# Reshaping a helical minibinder against a response regulator domain

The starting design is a 68-residue minibinder with two helices. Its target is a response regulatory domain-containing protein from the Cyanobacteriota/Melainabacteria group.

Target sequence: MAKKILIIEDYPATSKMIADILELEGFEAVIEPDGITGLKKAAEEKPDLILLDIMLPGMDGLEVCTALKTDPRTKTIPIIILSVKASNEEIKAGLDCGAEDYITKPFEPLQLIEAVKKYLI

Starting binder: MKDAEDRAIEALAFYLAFQYFLQEAKKRRENGDDDPDEIERLEKRADRYYGAFKAYLKAFRQALREEQ

Modelled complex:
């Protein structure tokens, strides 16, 4: 069975690009465009990993990460943050919320693939 | 301007995706692997990302002109 990766990303061209990369590597990709539906979908789909863009409209993406890591239904799911925000302070804040890794945009497709595989076995 | 910077970041992301899919298709041809329909799908995907790269590069250039 293919491992399932939930992509929480509001920009459709970016989420489609990420899904295409992951699907070539044999993963199943599920896209959610906002934080609220992303939280619900994580509990329902029980993905093996979450890719979370913290630059979400209407909700602080770090709050989404914190909510995922405090909810018993989702707290064990590894989270990798994707963001254009690249300062040491922003990266630290993302990791302090419980994310396993932080990838800055733009990223090399192999960088994304390697990070996903690291936390999926 | 932030809008121009965002366009440049997306253009680069799509160019990197284009290269990734094109290189995967090339690798499969060179190894003699084996499913021409899959190689064609990879090449078509690469073409779509190259098209996206060009569109975002055009948008980036337009955003720069509007800053003047």
């Amino acid at each position: 069975m293919a491992k399932k990766i939930l992509i929480i990303e509001d920009y459709p061209a970016t989420s489609k690009m990420i899904a295409d990369i992951l699907e070539l590597e044999g993963f199943e990709a599920v896209i959610e465009p906002d934080g609220i539906t992303g939280l619900k979908k994580a509990a329902e789909e029980k993905p093996d990993l979450i890719l979370l863009d913290i630059m979400l409209p209407g909700m602080d993406g770090l709050e989404v990460c914190t909510a995922l890591k405090t909810d018993p239904r989702t707290k064990t799911i590894p989270i990798i943050i994707l963001s254009v925000k690249a300062s040491n302070e922003e990266i630290k804040a993302g990791l302090d919320c419980g994310a396993e890794d932080y990838i800055t945009k733009p990223f090399e497709p192999l960088q994304l693939i390697e990070a996903v595989k690291k936390y999926l076995i | 301007m932030k809008d121009a910077e965002d366009r440049a970041i997306e253009a680069l992301a799509f160019y990197l995706a284009f290269q990734y899919f094109l290189q995967e298709a090339k690798k499969r041809r060179e190894n003699g692997d084996d499913d021409p329909d899959e190689i064609e799908r990879l090449e078509k995907r690469a073409d779509r990302y190259y098209g996206a790269f060009k569109a975002y590069l055009k948008a980036f250039r337009q955003a720069l002109r509007e800053e003047q």

The binder's first helix makes most of the contacts, lying across the target's Met17, Ile21 and Leu24 and reaching the loop around Pro106. Its second helix meets target Tyr11, Met17, Asp20 and Leu24. All structures and binding changes here are a computer model's predictions, not experimental observations.

## Candidate 1

Per the run, p.Tyr20His, p.Glu24Arg and p.Leu42Lys together appear to compromise predicted binding. All three original side chains touch target Leu24, and binder Tyr20 also contacts target Ile21, Pro109 and Ile113 while hydrogen-bonding to Glu25. The variant has no reliable docking arrangement. A smaller ring and added positive charges probably suit this greasy patch poorly.

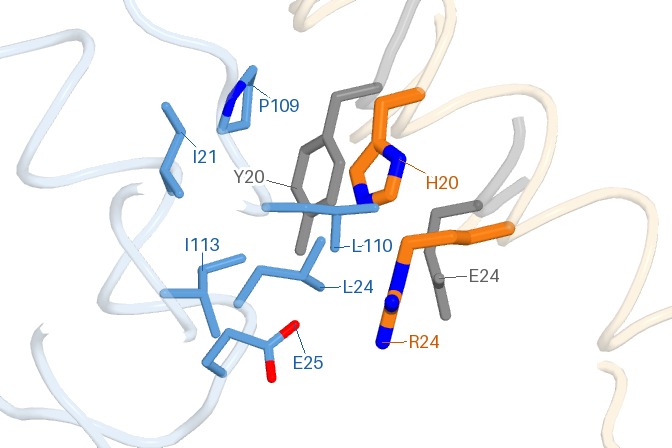
p.Tyr20His and p.Glu24Arg overlaid on the earlier pose, with old side chains gray, new ones orange and target residues, including Ile21, Leu24 and Glu25, blue. In every panel, a dashed line is a polar contact in that particular model; some don't hold up in repeat predictions, and the text doesn't count them.

## Candidate 2

Within the binder, p.Ile9Glu, p.Phe14Tyr and p.Phe21Tyr decrease predicted affinity. Originally, the isoleucine rests on target Pro106, while the phenylalanines cover target Ala13, Met17, Asp20, Ile21 and Leu24. The model cannot place the variant with confidence. Each replacement adds polar atoms, which may be costly to bury.

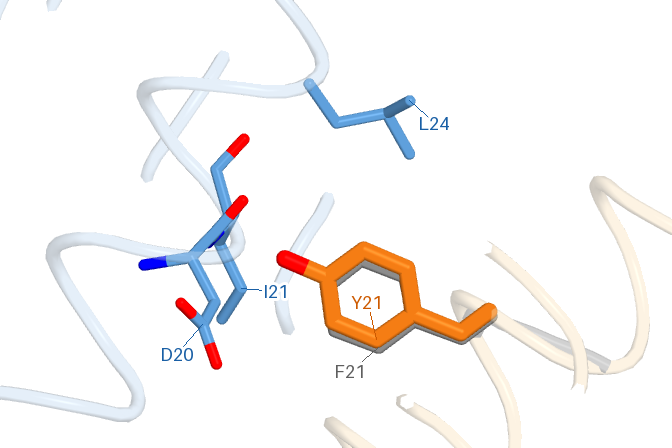
p.Phe21Tyr overlaid on the earlier pose, beside target Asp20, Ile21 and Leu24.

## Candidate 3

If p.Leu16Phe is introduced, the predicted verdict is essentially no change. The ring keeps the leucine's contact with target Glu108 and adds Phe107, but the extra contact brings no clear benefit. The starting design remains the running best.

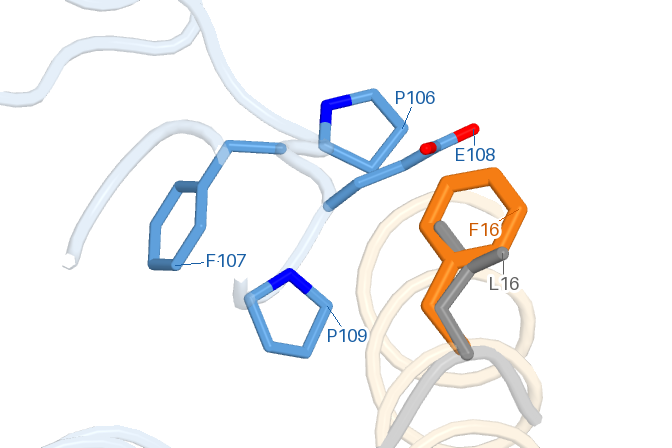
p.Leu16Phe beside the target stretch from Pro106 to Pro109.

## Candidate 4

On its own, p.Tyr49Asp is expected to lower affinity. Binder Tyr49 lies against target Met17 and Asp20, hydrogen-bonding to the former's backbone and to the latter. With aspartate, no convincing pose emerges. Losing the ring and bringing a negative charge near target Asp20 are both plausible causes.

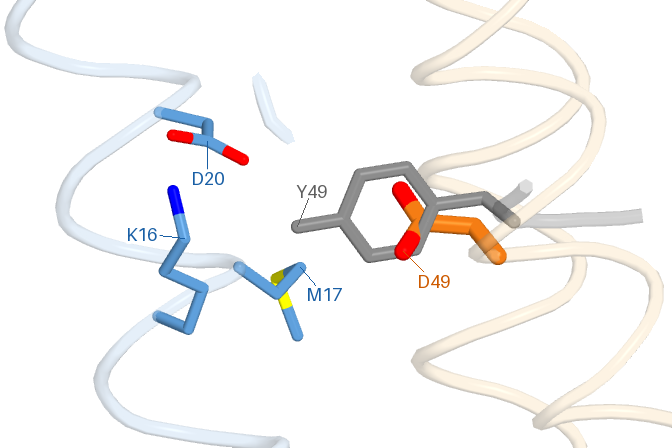
p.Tyr49Asp with target Lys16, Met17 and Asp20.

## Candidate 5

Together, p.Arg7Ala, p.Leu42Met and p.Tyr56Ser appear to compromise binding in the model. Binder Arg7 has no steady target contact, Leu42 touches target Leu24, and Tyr56 both stacks against and hydrogen-bonds to target Tyr11. The variant's placement is uncertain, and no single replacement can be blamed.

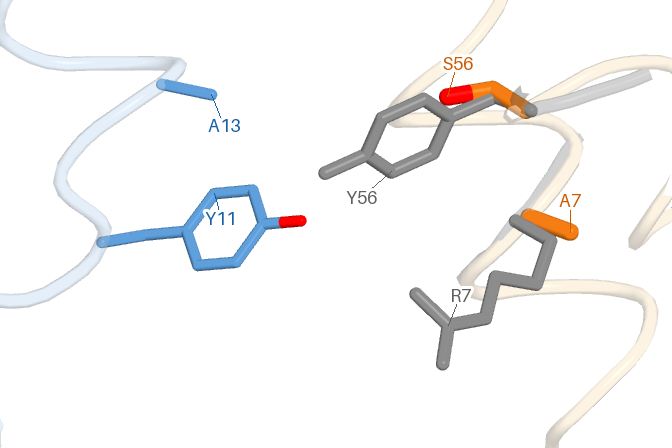
p.Tyr56Ser and p.Arg7Ala overlaid on the earlier pose, near target Tyr11 and Ala13.

## Candidate 6

Within the binder, p.Lys2Thr, p.Asp6Trp and p.Arg45Leu greatly increase predicted affinity. Binder position 2 stays off the interface, but Trp6 reaches target Met55 and Val84, where the aspartate made no lasting contact. Binder Leu45 still touches target Asp20, giving up both a salt bridge there and a like-charge approach to target Lys16.

Elsewhere, binder Met1 meets target Val84, binder Arg48 nears target Lys16, and binder Ile9 leaves target Pro106. The new hydrophobic contact is an appealing explanation, though it is not tested alone. This becomes the running best.

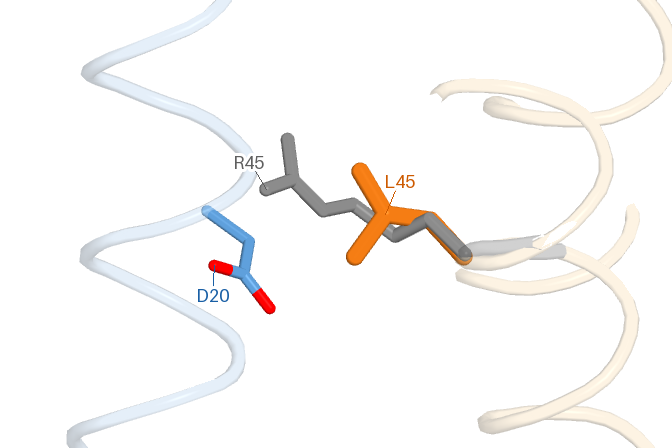
p.Arg45Leu beside target Asp20.

## Candidate 7

If p.Phe21Tyr, p.Glu38Gln and p.Tyr56Phe are introduced, the predicted verdict is severe impairment, with no dependable pose. Binder Glu38 only grazes target Leu24. The other replacements add a hydroxyl near target Ile21 and Leu24 and remove the one that can bond to target Tyr11. Tyrosine at binder position 21 has now appeared in two weaker candidates.

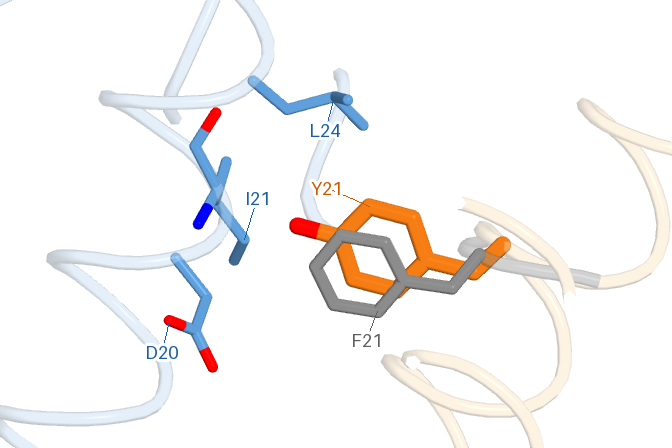
p.Phe21Tyr with target Asp20, Ile21 and Leu24.

## Candidate 8

Combining p.Ala13Gly, p.Phe14Tyr and p.Leu45Phe is expected to lower affinity sharply. In the running best, binder Ala13 and Phe14 sit against target Met17, and Leu45 against target Asp20. The variant finds no settled position. Glycine may loosen the helix, while the other replacements add polarity or bulk at existing contacts.

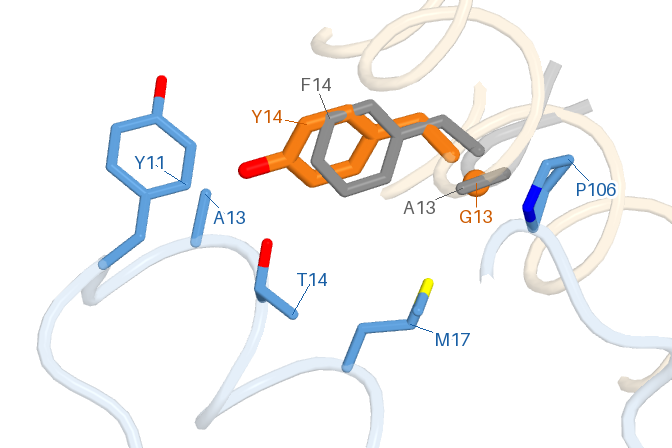
p.Phe14Tyr and p.Ala13Gly overlaid on the earlier pose, near target Ala13, Thr14 and Met17.

## Candidate 9

Per the run, p.Ala13Gln appears to boost predicted binding. The alanine touches only target Met17. Glutamine keeps that contact, extends to target Pro106 and Phe107, and hydrogen-bonds to the Phe107 backbone. Its length and amide tip seem well matched to this loop. The replacement joins the running best.

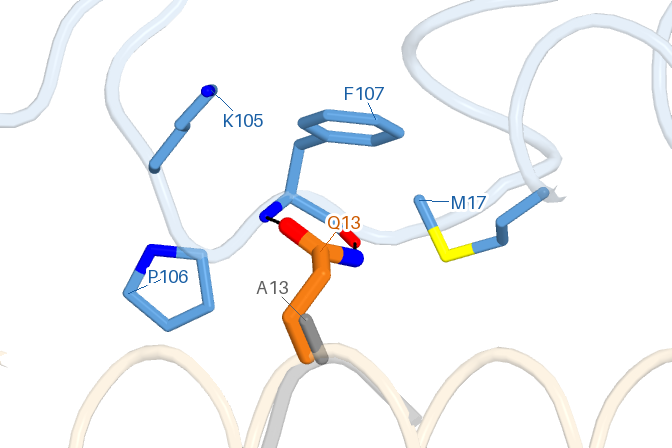
p.Ala13Gln among target Met17, Lys105, Pro106 and Phe107.

## Candidate 10

Within the binder, p.Glu10Tyr, p.Gln13Met and p.Arg28Tyr greatly decrease predicted affinity and leave the docking unresolved. Methionine cannot reproduce the glutamine's hydrogen bond to target Phe107, and a bulky ring replaces the glutamate against target Tyr11. Either could matter. Binder Arg28 merely brushes target Leu24.

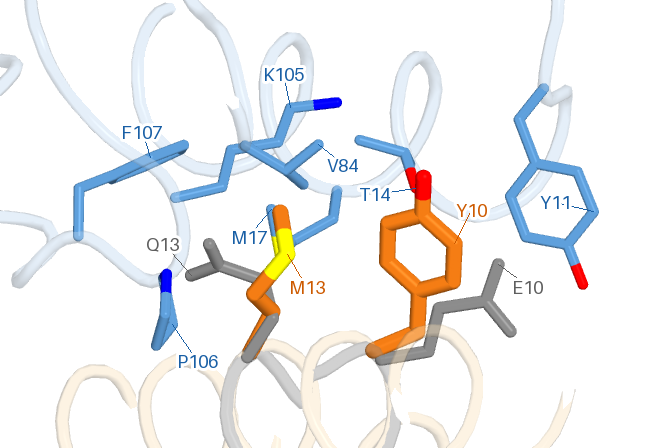
p.Gln13Met and p.Glu10Tyr overlaid on the earlier pose, near target Tyr11, Met17 and Phe107.

## Candidate 11

If p.Trp6Phe, p.Ile9Thr and p.Glu10Ala are introduced, the model's verdict is major impairment. In the running best, binder Trp6 and Ile9 lean on target Val84, Ile9 also meets target Lys105, and Glu10 contacts target Tyr11. All three shrink, and no trustworthy pose remains, perhaps because this end of the helix covers too little surface.

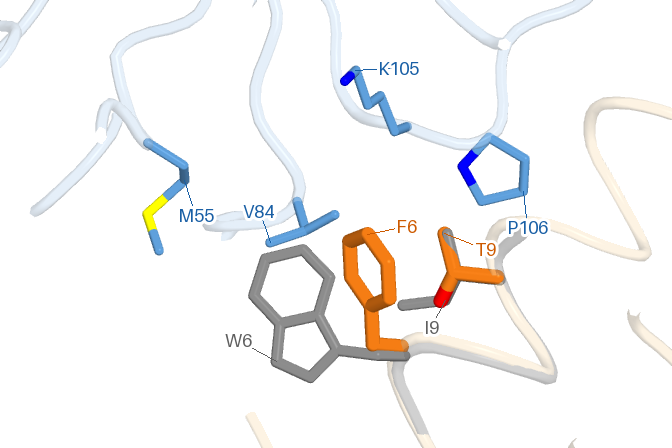
p.Trp6Phe and p.Ile9Thr overlaid on the earlier pose, near target Met55, Val84, Lys105 and Pro106.

## Candidate 12

The set p.Phe14Tyr, p.Phe21Lys and p.Glu24Ser is expected to lower affinity substantially. The original residues cover the target helix from Ala13 to Leu24, and the variant cannot be confidently docked. Lysine brings a charge to the nonpolar Ile21 and Leu24 surface of the target, a likely liability, though the other replacements may contribute.

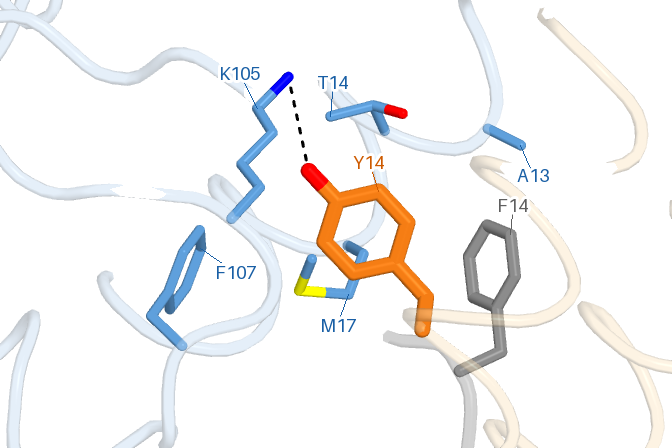
p.Phe14Tyr near target Ala13, Thr14 and Met17.

## Candidate 13

Together, p.Leu12Arg, p.Leu16Phe and p.Leu42Ile appear to boost binding in the model. Binder Arg12 keeps the contact with target Pro106, and Ile42 keeps the one with target Leu24. Binder Leu16 now only skims the target loop, whereas phenylalanine settles against Pro106, Phe107 and Glu108. Since p.Leu16Phe was neutral earlier, any benefit from it may depend on its new neighbors. All three enter the running best.

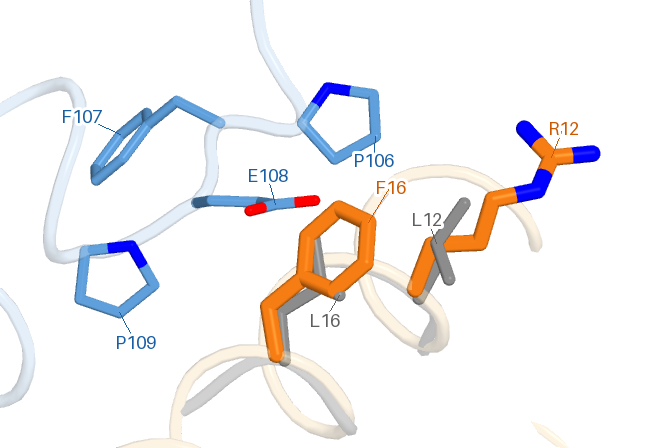
p.Leu16Phe and p.Leu12Arg beside target Pro106, Phe107, Glu108 and Pro109.

## Candidate 14

Within the binder, p.Asp3Ala, p.Gln23Ser and p.Lys26Arg do not appreciably alter predicted affinity. None of these positions holds a steady target contact before or after, which fits the outcome. The running best stands.

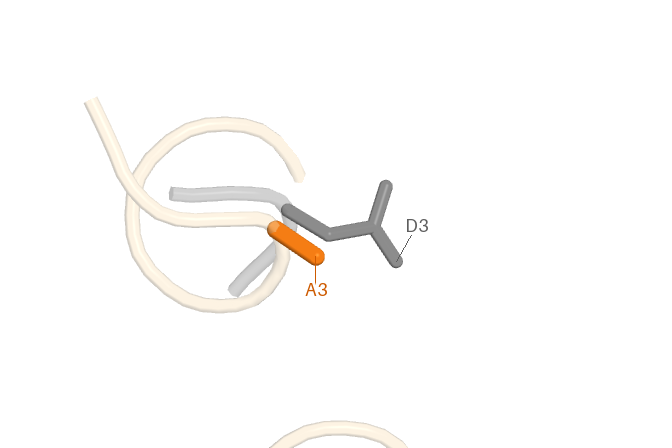
p.Asp3Ala, with no target residue close enough to draw.

## Candidate 15

If p.Glu10Ala, p.Gln19Arg and p.Glu67Ala are introduced, the predicted verdict is severe impairment, without a credible pose. Of the original residues, only Glu10 steadily touches the target, at Tyr11. That makes its shortening the natural suspect, although indirect effects of the other replacements remain possible.

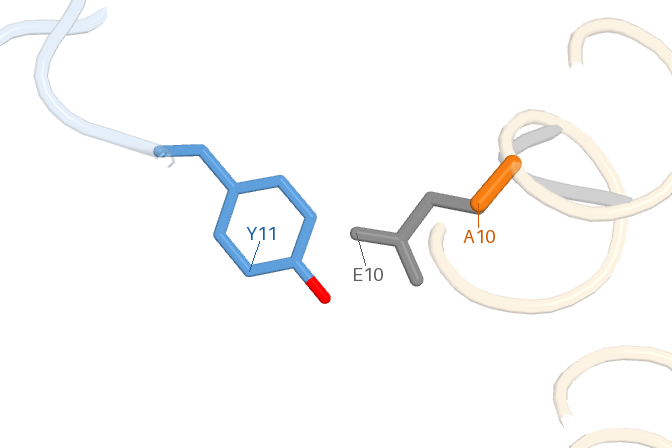
p.Glu10Ala overlaid on the earlier pose, beside target Tyr11.

## Candidate 16

The trio p.Asp3Ala, p.Asp34Thr and p.Tyr56Asn is expected to leave affinity about intact. Binder positions 3 and 34 stay clear of the target. Asn56 loses the tyrosine's hydrogen bond and scarcely reaches target Tyr11, so that pairing seems dispensable here. The running best is unchanged.

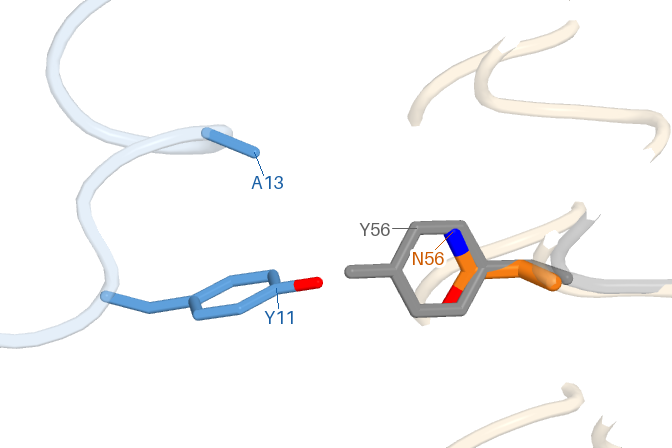
p.Tyr56Asn near target Tyr11 and Ala13.

## Candidate 17

Per the run, p.Arg41Phe appears to compromise predicted binding. The arginine only grazes target Leu24, and the phenylalanine makes no steady contact. Binder Met1 also loses touch with target Val84, but these small shifts do not clearly explain the decline.

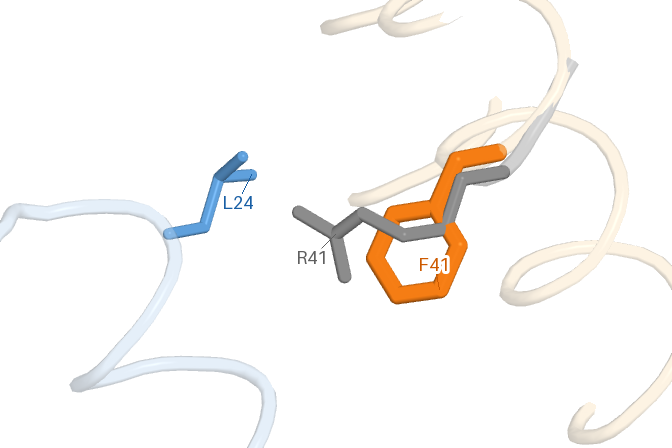
p.Arg41Phe near target Leu24.

## Candidate 18

Within the binder, p.Arg12Gln, p.Glu38Met and p.Leu45Arg leave predicted affinity about the same. Binder Gln12 still meets target Pro106, and Met38 remains marginal at target Leu24. Binder Arg45 regains its salt bridge to target Asp20 along with its proximity to target Lys16, effects that may offset each other. This hints that p.Arg45Leu was not the main source of candidate 6's gain. Nothing is carried forward.

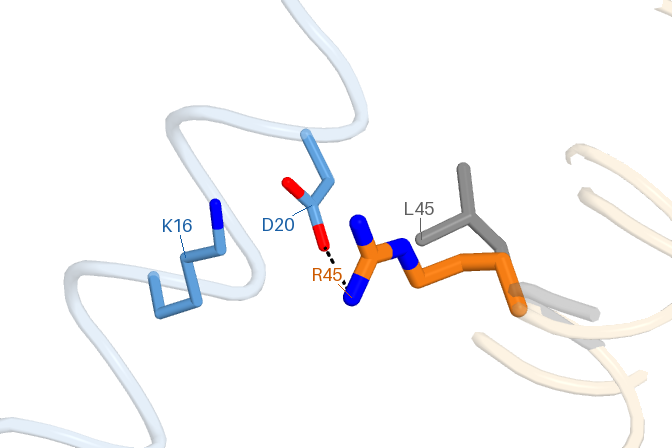
p.Leu45Arg with target Lys16 and Asp20.

## Candidate 19

If p.Glu10Gln, p.Phe14Trp and p.Tyr49Phe are introduced, the predicted verdict is little change. Binder Gln10 leaves target Tyr11 and just brushes Thr14, while Trp14 keeps contact with target Ala13 and Met17. Binder Phe49 loses the hydrogen bonds but still covers target Met17 and Asp20, suggesting the ring matters more than the hydroxyl.

Binder Tyr20 also slips off target Ile21 and Ile113, and binder Tyr56 stops packing against target Tyr11. Evidently, losing Glu10's contact need not be costly in itself. The running best holds.

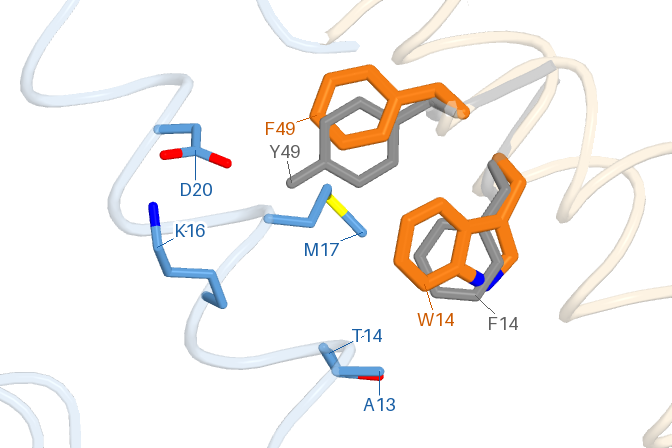
p.Tyr49Phe and p.Phe14Trp near target Ala13, Met17 and Asp20.

## What the predictions favor

The overall best is candidate 13, with a confidently modelled interface and far better predicted binding than the start. It carries p.Lys2Thr, p.Asp6Trp, p.Leu12Arg, p.Ala13Gln, p.Leu16Phe, p.Leu42Ile and p.Arg45Leu.

Final binder: MTDAEWRAIEARQFYFAFQYFLQEAKKRRENGDDDPDEIERIEKLADRYYGAFKAYLKAFRQALREEQ

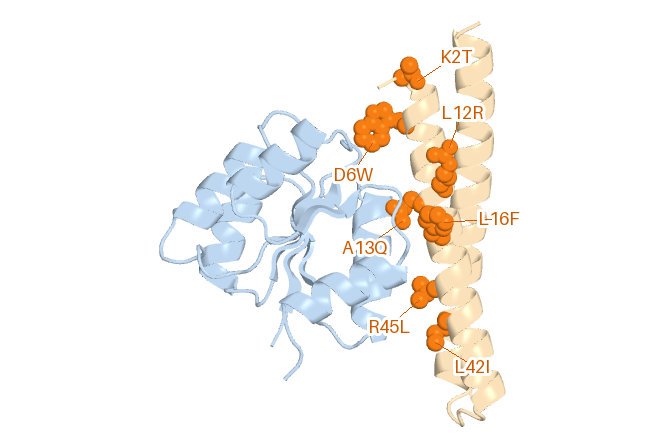
The final complex, with the target pale blue, the binder pale orange and side chains that differ from the start as orange spheres.

The predictions favor aromatic rings at binder positions 14, 20, 21 and 49, covering the target helix around Met17, Ile21 and Leu24, with an aliphatic residue at 42 alongside. They also favor reaching the target's loops: Trp6 and Ile9 toward Val84, Gln13 to the Phe107 backbone, and Phe16 against Pro106 to Glu108. Among these binder residues, Gln13 is the only one whose gain is shown in isolation.

Binder positions 12, 45 and 56 accept some variety, and position 10 tolerates glutamate or glutamine. The clearest replacements to avoid are p.Tyr49Asp and p.Arg41Phe, each predicted to weaken binding alone. Tyrosine at binder position 14 or 21, alanine at 10, and positive charges against target Leu24 also look unfavorable, though that evidence comes only from combined replacements.